Recognition of a MoaD/ThiS family protein by an antibody Fv

The starting design is an antibody Fv that sits against a MoaD/ThiS family protein from Haloferacales, mainly through CDR-H3 and the light-chain loops. All structures and binding effects described here are computed predictions, not experimental findings.

Target sequence: MDVDVRCYGEVAAAVGEREVSLALDADATLGDVVAKLGVGERAFSGGLVVMVNGRHAGAEDGLEDGDTVALSQAPMRE

Starting design: VH: QVQLVQSGAEVKKPGASVKVSCRASGYTFTDYYISWVRQAPGQGLEWMGWINPKDGKTDYSQKLQGRVTMTTDTSTNTVYMELRTLQSDDTAVYYCARKKGNGFGGPGNIELDVWGQGTTVTVSS VL: DVVMTQSPLSLPVTLGQPASISCRSSQSSVEPGLRIEVNWFQQGPGQSPRRLIYKDDIRDSGVPDRFSGSGSGTDFTLKISRVEAEDVGVYYCMQGLYLPATFGGGTKVEIK

Here is the predicted structure of the unmutated complex.
Amino acid sequence: MDVDVRCYGEVAAAVGEREVSLALDADATLGDVVAKLGVGERAFSGGLVVMVNGRHAGAEDGLEDGDTVALSQAPMRE
Amino acid sequence: QVQLVQSGAEVKKPGASVKVSCRASGYTFTDYYISWVRQAPGQGLEWMGWINPKDGKTDYSQKLQGRVTMTTDTSTNTVYMELRTLQSDDTAVYYCARKKGNGFGGPGNIELDVWGQGTTVTVSS
Amino acid sequence: DVVMTQSPLSLPVTLGQPASISCRSSQSSVEPGLRIEVNWFQQGPGQSPRRLIYKDDIRDSGVPDRFSGSGSGTDFTLKISRVEAEDVGVYYCMQGLYLPATFGGGTKVEIK
Repeated sequence: MDVDVRCYGEVAAAVGEREVSLALDADATLGDVVAKLGVGERAFSGGLVVMVNGRHAGAEDGLEDGDTVALSQAPMRE
Repeated sequence: QVQLVQSGAEVKKPGASVKVSCRASGYTFTDYYISWVRQAPGQGLEWMGWINPKDGKTDYSQKLQGRVTMTTDTSTNTVYMELRTLQSDDTAVYYCARKKGNGFGGPGNIELDVWGQGTTVTVSS
Repeated sequence: DVVMTQSPLSLPVTLGQPASISCRSSQSSVEPGLRIEVNWFQQGPGQSPRRLIYKDDIRDSGVPDRFSGSGSGTDFTLKISRVEAEDVGVYYCMQGLYLPATFGGGTKVEIK
């Protein structure tokens, strides 16, 4: 399956790209996406917040062909 | 089968402290953040903060910062919430509720899927 | 803090009729890739809250399909298609993206 990954804020800097297309196995999870981009090993304040097709998601969630994944650091308190 | 079971009701005087326990069962304790939420009589719900049992990290509401301490005991799958310097307006039912971590180093969106039965704390002179 | 404003505060309904509860957040997400998603809770008399809906529109297990949720931007809605006697109680919305997590003021549903 193919998914489109949008990287925001500090995640974009860490990945080095704002948009990445990934070819994945049919049973890949969101955790696999984050690991493949190398951001699962990085410390962000408050961790990552991840959305799939505009919906909050976690590492164990599966993916479908054509999904859009948004990766951002957690919102900062002012 | 998933349960959060809280300690019993408390009656306290102003200036005292209260420590409420929340024992988890039926799931992997360290996978879930525990939030505390309180409800004054006839009032709505107020989020107090969360604790991550995996590493003991906490985040408290600014209103309660300095008066609240949350701790865990992973050997008994129990979370504790201590509220100090009690005043009459701390009279409330105190709930624990869980939220699975998102697997990426944080709570993600707080969603509170399972709640304890509540603990009534009455503060009166 | 993100303020969640519910309306109405009191909702008397005729048994078998629809009910609709509105919730509005004081802001949307400032992060381009994120959005506020709302949870809905039901609290019966003398009971702890029970989650009904999460992520705007996903029903929890065991929640009847007469309950549905929707949301967009800062506006969120819980609907009960046909109110039953067991639906009496107070309903709360909550956002949990920004800390502190914040609840709406509640909507008391009663059978008239």

Binder residues carry the prefix H: or L: for the heavy or light chain, and target residues have no prefix. Numbering is sequential along each chain and follows no antibody scheme.

In CDR-H3, H:F104 rests in a largely nonpolar pocket formed by L30, G31, V34, L48, V50, G58 and A59, while H:N102 hydrogen bonds to the backbone of L48 and A59. CDR-L1 lies across the strand surface around Y8, V49 and M51. L:E37 and L:D57 form salt bridges with R55, CDR-L3 covers P75, and H:D59 pairs with R77. Each step mutates the best design so far, called the parent, and is judged against it.

The first step makes H:D59->S in CDR-H2, and the variant is predicted to bind neither better nor worse than the parent. The aspartate forms a salt bridge with R77, whereas serine makes no lasting contact. This ion pair apparently contributes little, as is common when water competes for both charges. The parent is kept.

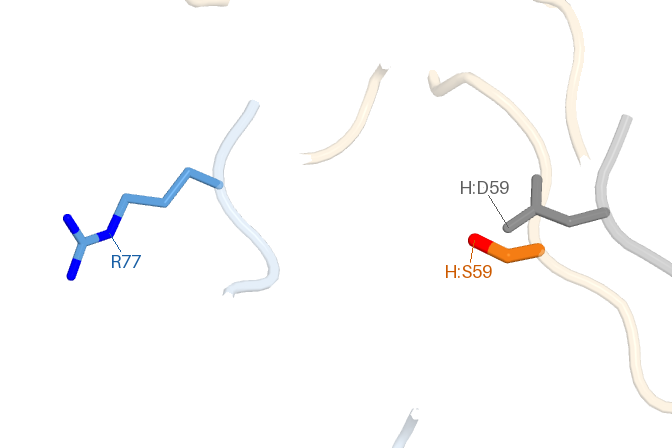
H:D59->S beside R77, with the old side chain in gray, the new one in orange and the target in blue. Dashes in these pictures mark polar contacts in a single prediction; some don't hold up in repeat predictions, and the text doesn't count them.

The next step combines H:K100->E, H:F104->T, H:G105->L and L:Y98->H. Of the two designs, the better predicted binder is by far the parent. The variant finds no reliable position on the target. Threonine is a poor match for the pocket that H:F104 fills, and glutamate would bring a like charge near E60. Leucine adds bulk by G46 and G47, and histidine replaces the ring lying on P75. Any of these could be responsible.

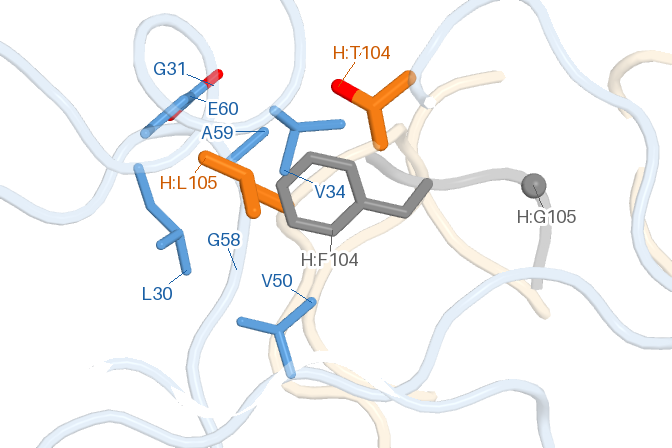
H:F104->T and H:G105->L, laid onto the parent's pose near L30, V34, V50, A59 and E60.

Incorporating H:G106->L in CDR-H3 is expected to reduce affinity sharply. The glycine only grazes G46 and G47, yet with leucine no convincing complex forms. So light a contact does not explain the loss; the branched side chain may crowd the target or disturb the shape of CDR-H3.

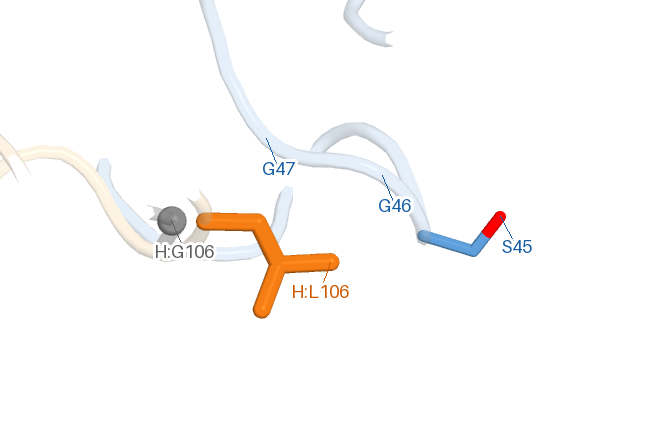
H:G106->L next to S45, G46 and G47.

The L:R35->N variant, altered in CDR-L1, looks in the model like a better binder than the parent. Arginine lies against M51 and G54 and hydrogen bonds to the G54 backbone, but its positive charge is close to R55. Asparagine keeps only the bond to G54, while L:P32 gains a backbone hydrogen bond to Y8 and L:L34 comes to rest on that ring. Relief of repulsion and a small resettling of the loop may both help. The variant becomes the parent.

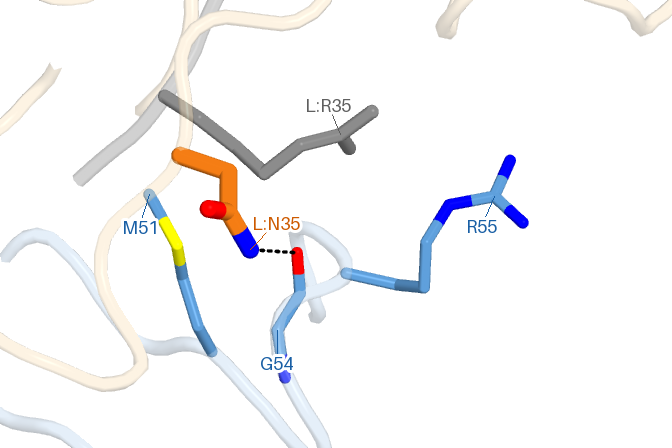
L:R35->N with M51, G54 and R55.

Between the parent and a variant carrying H:G106->N, H:P107->S, L:L34->Y and L:Y98->R, the prediction strongly favors the parent. L:Y34 extends the leucine's reach, hydrogen bonding to the backbone of V49, A70 and S72. However, CDR-H3 loses its light touch around G46, and L:R98 merely brushes M76 where tyrosine covers M76, R77 and E78. L:L97 also leaves M76, although L:V30 and L:E31 now meet it. The losses seem to outweigh the additions, but no single mutation can be blamed.

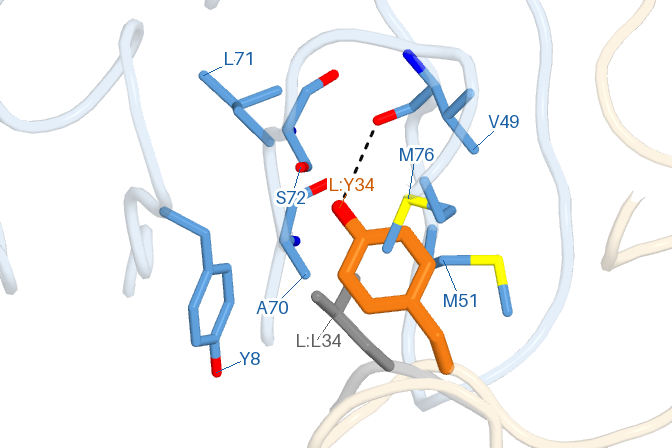
L:L34->Y among Y8, V49, M51, A70, S72 and M76.

Introducing H:G106->W alone is predicted to reduce affinity. Where glycine skims G46 and G47, tryptophan enters the pocket lined by L30, V34, L48 and V50. That is the site H:F104 ordinarily uses, which suggests that the two rings compete and the loop is forced into a less favorable arrangement.

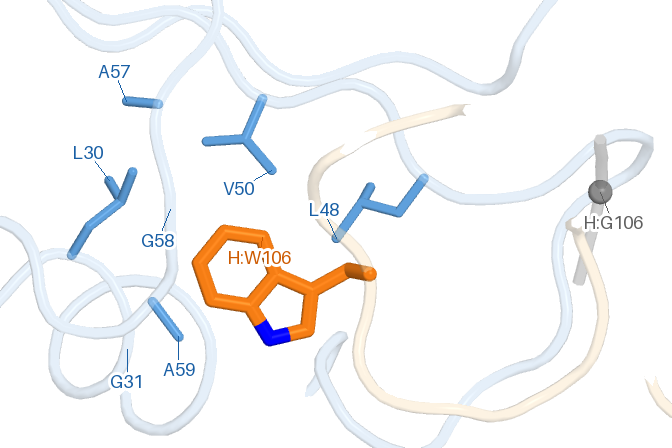
H:G106->W, with the parent laid onto the new pose, near L30, L48, V50 and A59.

The variant with H:G105->N, H:N109->Y, L:P32->R and L:L34->F is modelled as a worse binder than the parent. L:F34 spreads farther over the strands, adding V49, L71 and S72, and H:Y109 stays on H56. Against this, H:N105 lacks the glycine's backbone hydrogen bond with G47. L:R32 keeps its backbone bond to Y8 but gives up the proline's packing, and L:E31 leaves Y8 too. These losses may matter more than the wider coverage, though their effects cannot be separated.

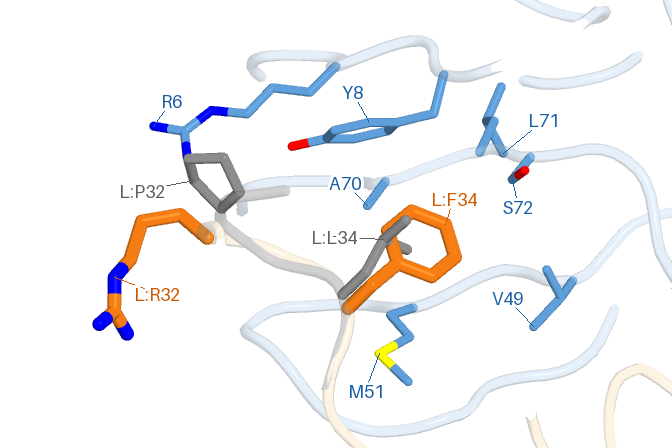
L:L34->F and L:P32->R with R6, Y8, V49, M51, A70 and S72.

Of the parent and the H:N109->L variant, neither is the better predicted binder. At this CDR-H3 position, leucine keeps the contact with H56 and adds M51. Meanwhile L:L97 loses M51 and L:E37 no longer lies against R55, so the changes plausibly cancel. Asparagine is retained.

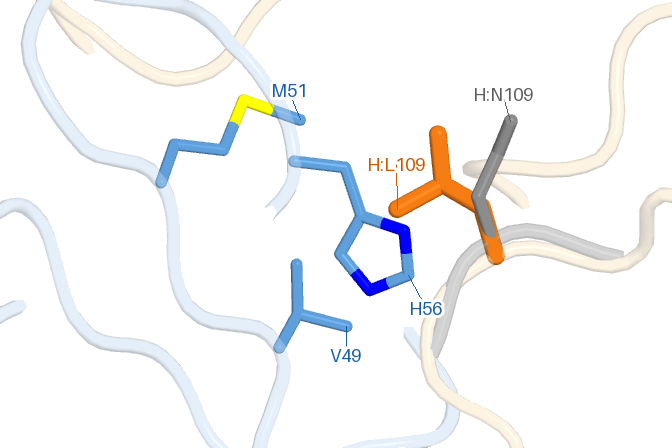
H:N109->L beside V49, M51 and H56.

Incorporating L:Y98->V in CDR-L3 is expected to lower affinity. Tyrosine spans M76, R77 and E78, while the short valine reaches only R77. L:V30 picks up M76, but this apparently does not replace a broad ring laid along the target's C-terminal tail.

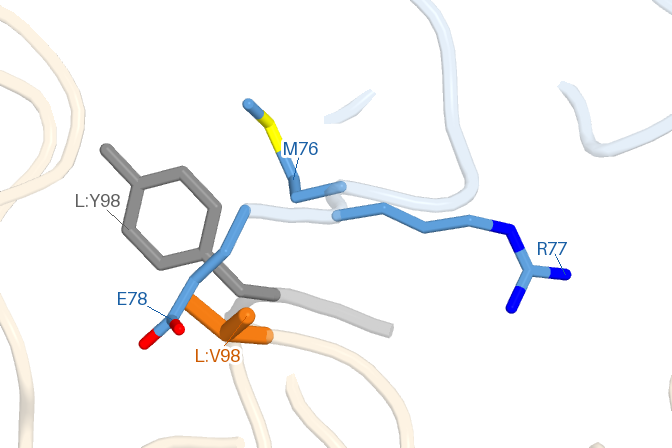
L:Y98->V against M76, R77 and E78.

The L:E31->Y variant looks, by prediction, like a far worse binder than the parent. The glutamate in CDR-L1 rests against Y8, and with tyrosine the Fv has no well-defined placement. That contact alone hardly accounts for the result. The ring may not fit, or the loop may depend on the acidic group for its shape.

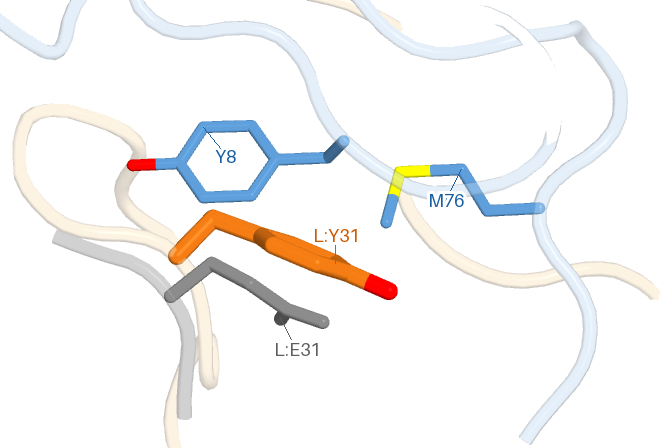
L:E31->Y, laid onto the parent's pose near Y8 and M76.

The next step brings together H:G106->W, H:I110->T, L:G33->Y and L:N35->R, which restores the original arginine. Of the two designs, the better predicted binder is the variant. This time H:W106 lies on V49, H56, A74 and P75, a patch apart from the phenylalanine pocket. L:Y33 meets Y8 and S72, where glycine hardly engages the target. L:R35 lies along R55 despite their like charges, and its backbone bonds to H56. Neither residue at H:110 makes a lasting contact.

Elsewhere, L:L34 and L:Y98 settle on P75 and the H:Y60 backbone bonds to R77, while H:N109 leaves H56 and L:E31 and L:P32 loosen their hold on Y8. Since the tryptophan alone is unfavorable, its effect seems to depend on its companions, and the gain belongs to the set. All four mutations are carried forward.

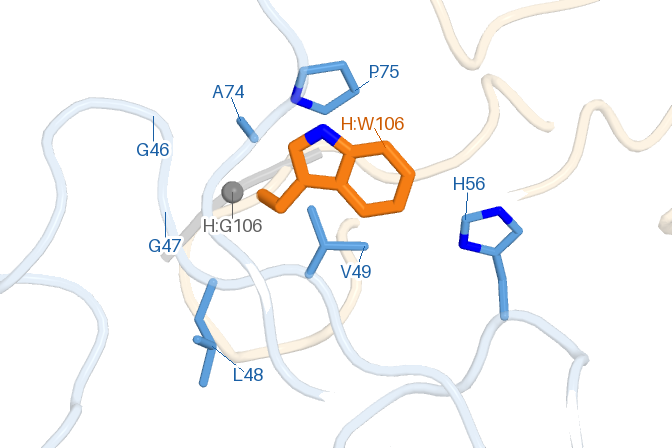
H:G106->W with G47, V49, H56, A74 and P75.

Adding L:L97->F in CDR-L3 is predicted to reduce affinity. Phenylalanine keeps the leucine's contact with P75 and also reaches H56. H:W106 gains G47, and L:R35 trades its packing against R55 for a bond to the G54 backbone. The contacts give no clear explanation, though another ring may crowd the patch already used by H:W106.

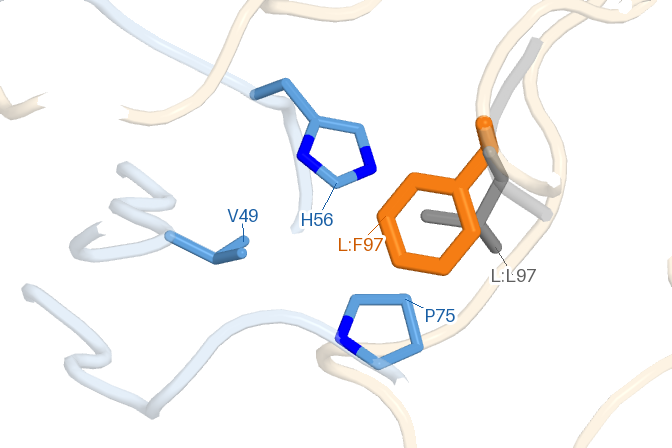
L:L97->F near V49, H56 and P75.

The H:G105->S variant is modelled as a much worse binder than the parent. The glycine's backbone hydrogen bonds to E41 in this parent, whereas serine holds no contact and the whole Fv shifts. H:Y33 finds F44 and G46, but H:N102 loses its bonds to L48 and A59, and H:Y60 loses R77. So large a response to so small a group suggests a backbone conformation that only glycine adopts easily.

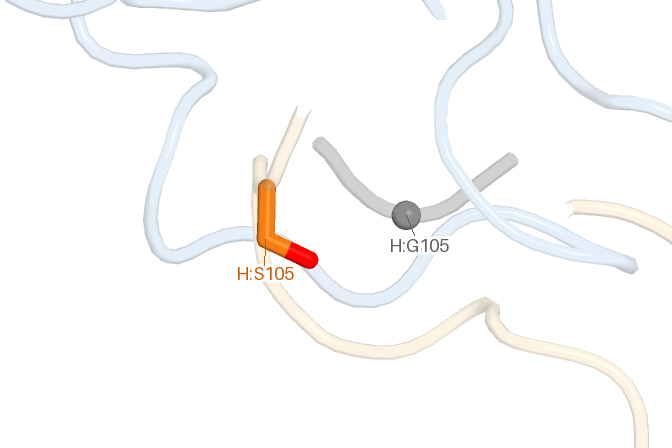
H:G105->S, with the parent laid onto the new pose and no target residue near enough to be drawn.

Of the parent and the L:R35->Y variant, the parent is by far the better predicted binder. Tyrosine lies on G54 and gives up the arginine's contacts with R55 and H56. L:L34 also comes off P75, and H:Y60 off R77. Removing the positive charge is therefore not enough in itself. The earlier gain with asparagine may owe something to its small size and its bond to G54, while a rigid ring seems to unseat the loop.

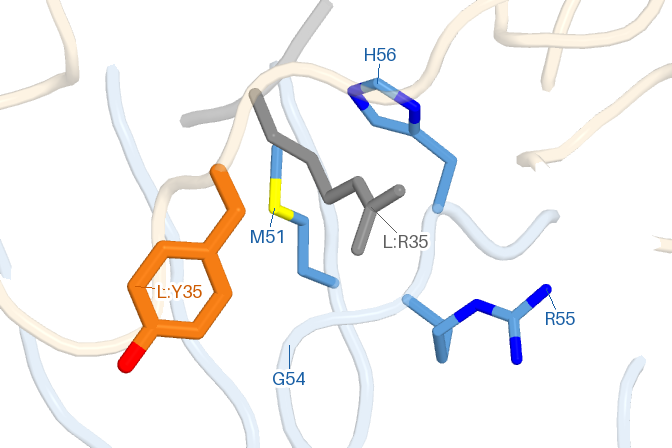
L:R35->Y with M51, G54, R55 and H56.

Incorporating L:L34->H in CDR-L1 is expected to boost affinity. Leucine offers only nonpolar contact, with M51 and P75. Histidine lies against V49 and P75 and hydrogen bonds to S72 and the Q73 backbone. Around it, H:W106 gains G47, H:N109 returns to H56 and L:P32 to Y8. A compact polar ring probably suits this strand end, where nonpolar surface adjoins available hydrogen-bonding groups. The variant becomes the parent.

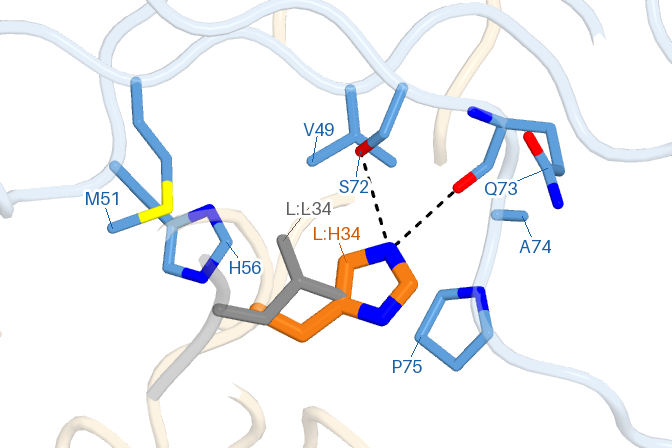
L:L34->H among V49, M51, S72, Q73 and P75.

The variant combining H:F104->N, L:Y33->F, L:L97->T and L:L99->K looks in the model like a far worse binder than the parent. No dependable bound arrangement emerges. Polar asparagine is ill suited to the H:F104 pocket, and lysine would put a positive charge where L:L99 touches R77. The hydroxyl of L:Y33, whose side chain meets Y8 and S72, is also removed, as is the leucine on P75. The share of each is unknown.

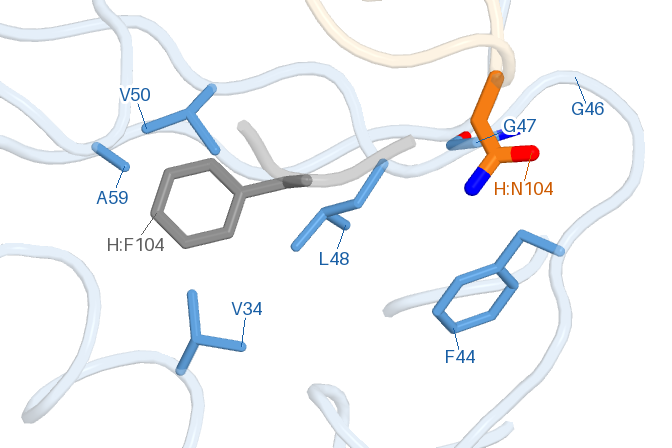
H:F104->N, laid onto the parent's pose near V34, F44, L48, V50 and A59.

Between the parent and the H:F104->L variant, the better predicted binder is the parent. Leucine keeps the backbone bond with L48 and still touches V34, L48, V50 and A59, but falls short of L30, G31 and G58. The salt bridge from L:K55 to D61 is lost as well. The pocket appears to need the size and flat shape of phenylalanine in addition to its hydrophobicity.

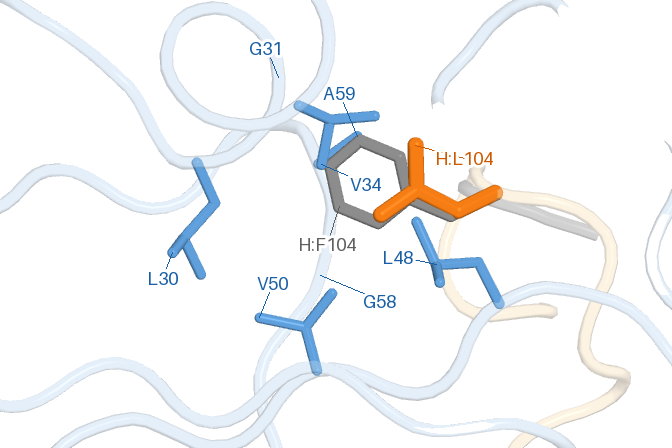
H:F104->L with L30, G31, V34, L48, V50, G58 and A59.

Introducing L:E37->A in CDR-L1 is predicted to reduce affinity greatly. Glutamate forms a salt bridge with R55, lies against H56 and hydrogen bonds to its backbone. Alanine does none of this, and H:N109, L:P32 and L:R35 lose packing too. Unlike H:D59, this acid seems to organize the interface around it.

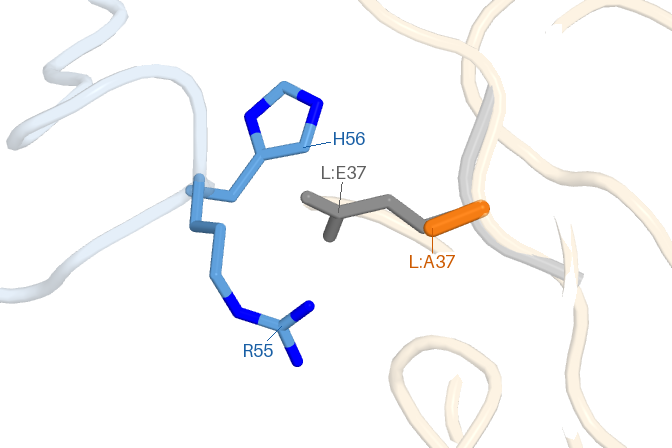
L:E37->A beside R55 and H56.

The best design overall is the one produced by the L:L34->H step. It differs from the start by H:G106->W, H:I110->T, L:G33->Y and L:L34->H, and is predicted to bind far better, with a well-defined interface.

Final design: VH: QVQLVQSGAEVKKPGASVKVSCRASGYTFTDYYISWVRQAPGQGLEWMGWINPKDGKTDYSQKLQGRVTMTTDTSTNTVYMELRTLQSDDTAVYYCARKKGNGFGWPGNTELDVWGQGTTVTVSS VL: DVVMTQSPLSLPVTLGQPASISCRSSQSSVEPYHRIEVNWFQQGPGQSPRRLIYKDDIRDSGVPDRFSGSGSGTDFTLKISRVEAEDVGVYYCMQGLYLPATFGGGTKVEIK

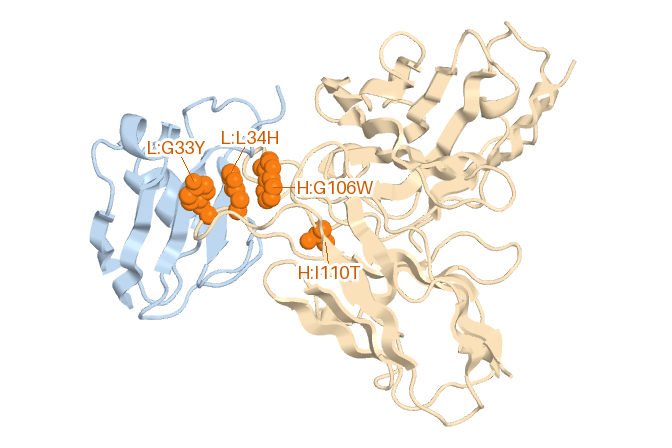
The final complex, with the target in pale blue, the binder in pale orange and the side chains that differ from the start as orange spheres.

The predictions favor a binder that fills the pocket around V34, L48 and V50 with phenylalanine at H:104, supported by the hydrogen bonds of H:N102 and by glycine at H:105. They also favor glutamate at L:37 to engage R55 and H56, with L:D57 as a further partner for R55. Histidine at L:34 suits the surface by S72 and Q73, while leucine at L:97 and tyrosine at L:98 suit the tail around P75. Tryptophan at H:106 and tyrosine at L:33 extend the interface, but are favored only as tested, together with H:T110 and L:R35.

The changes to avoid are a smaller or polar residue at H:104, a side chain at H:105, loss of the acid at L:37, a short residue at L:98, and bulk added on its own at H:106. Tyrosine at L:31 or L:35 and phenylalanine at L:97 are also disfavored. H:59 and H:109 each tolerate the single mutation tried. On this target, added contact is predicted to help only when the neighboring loops can accommodate it.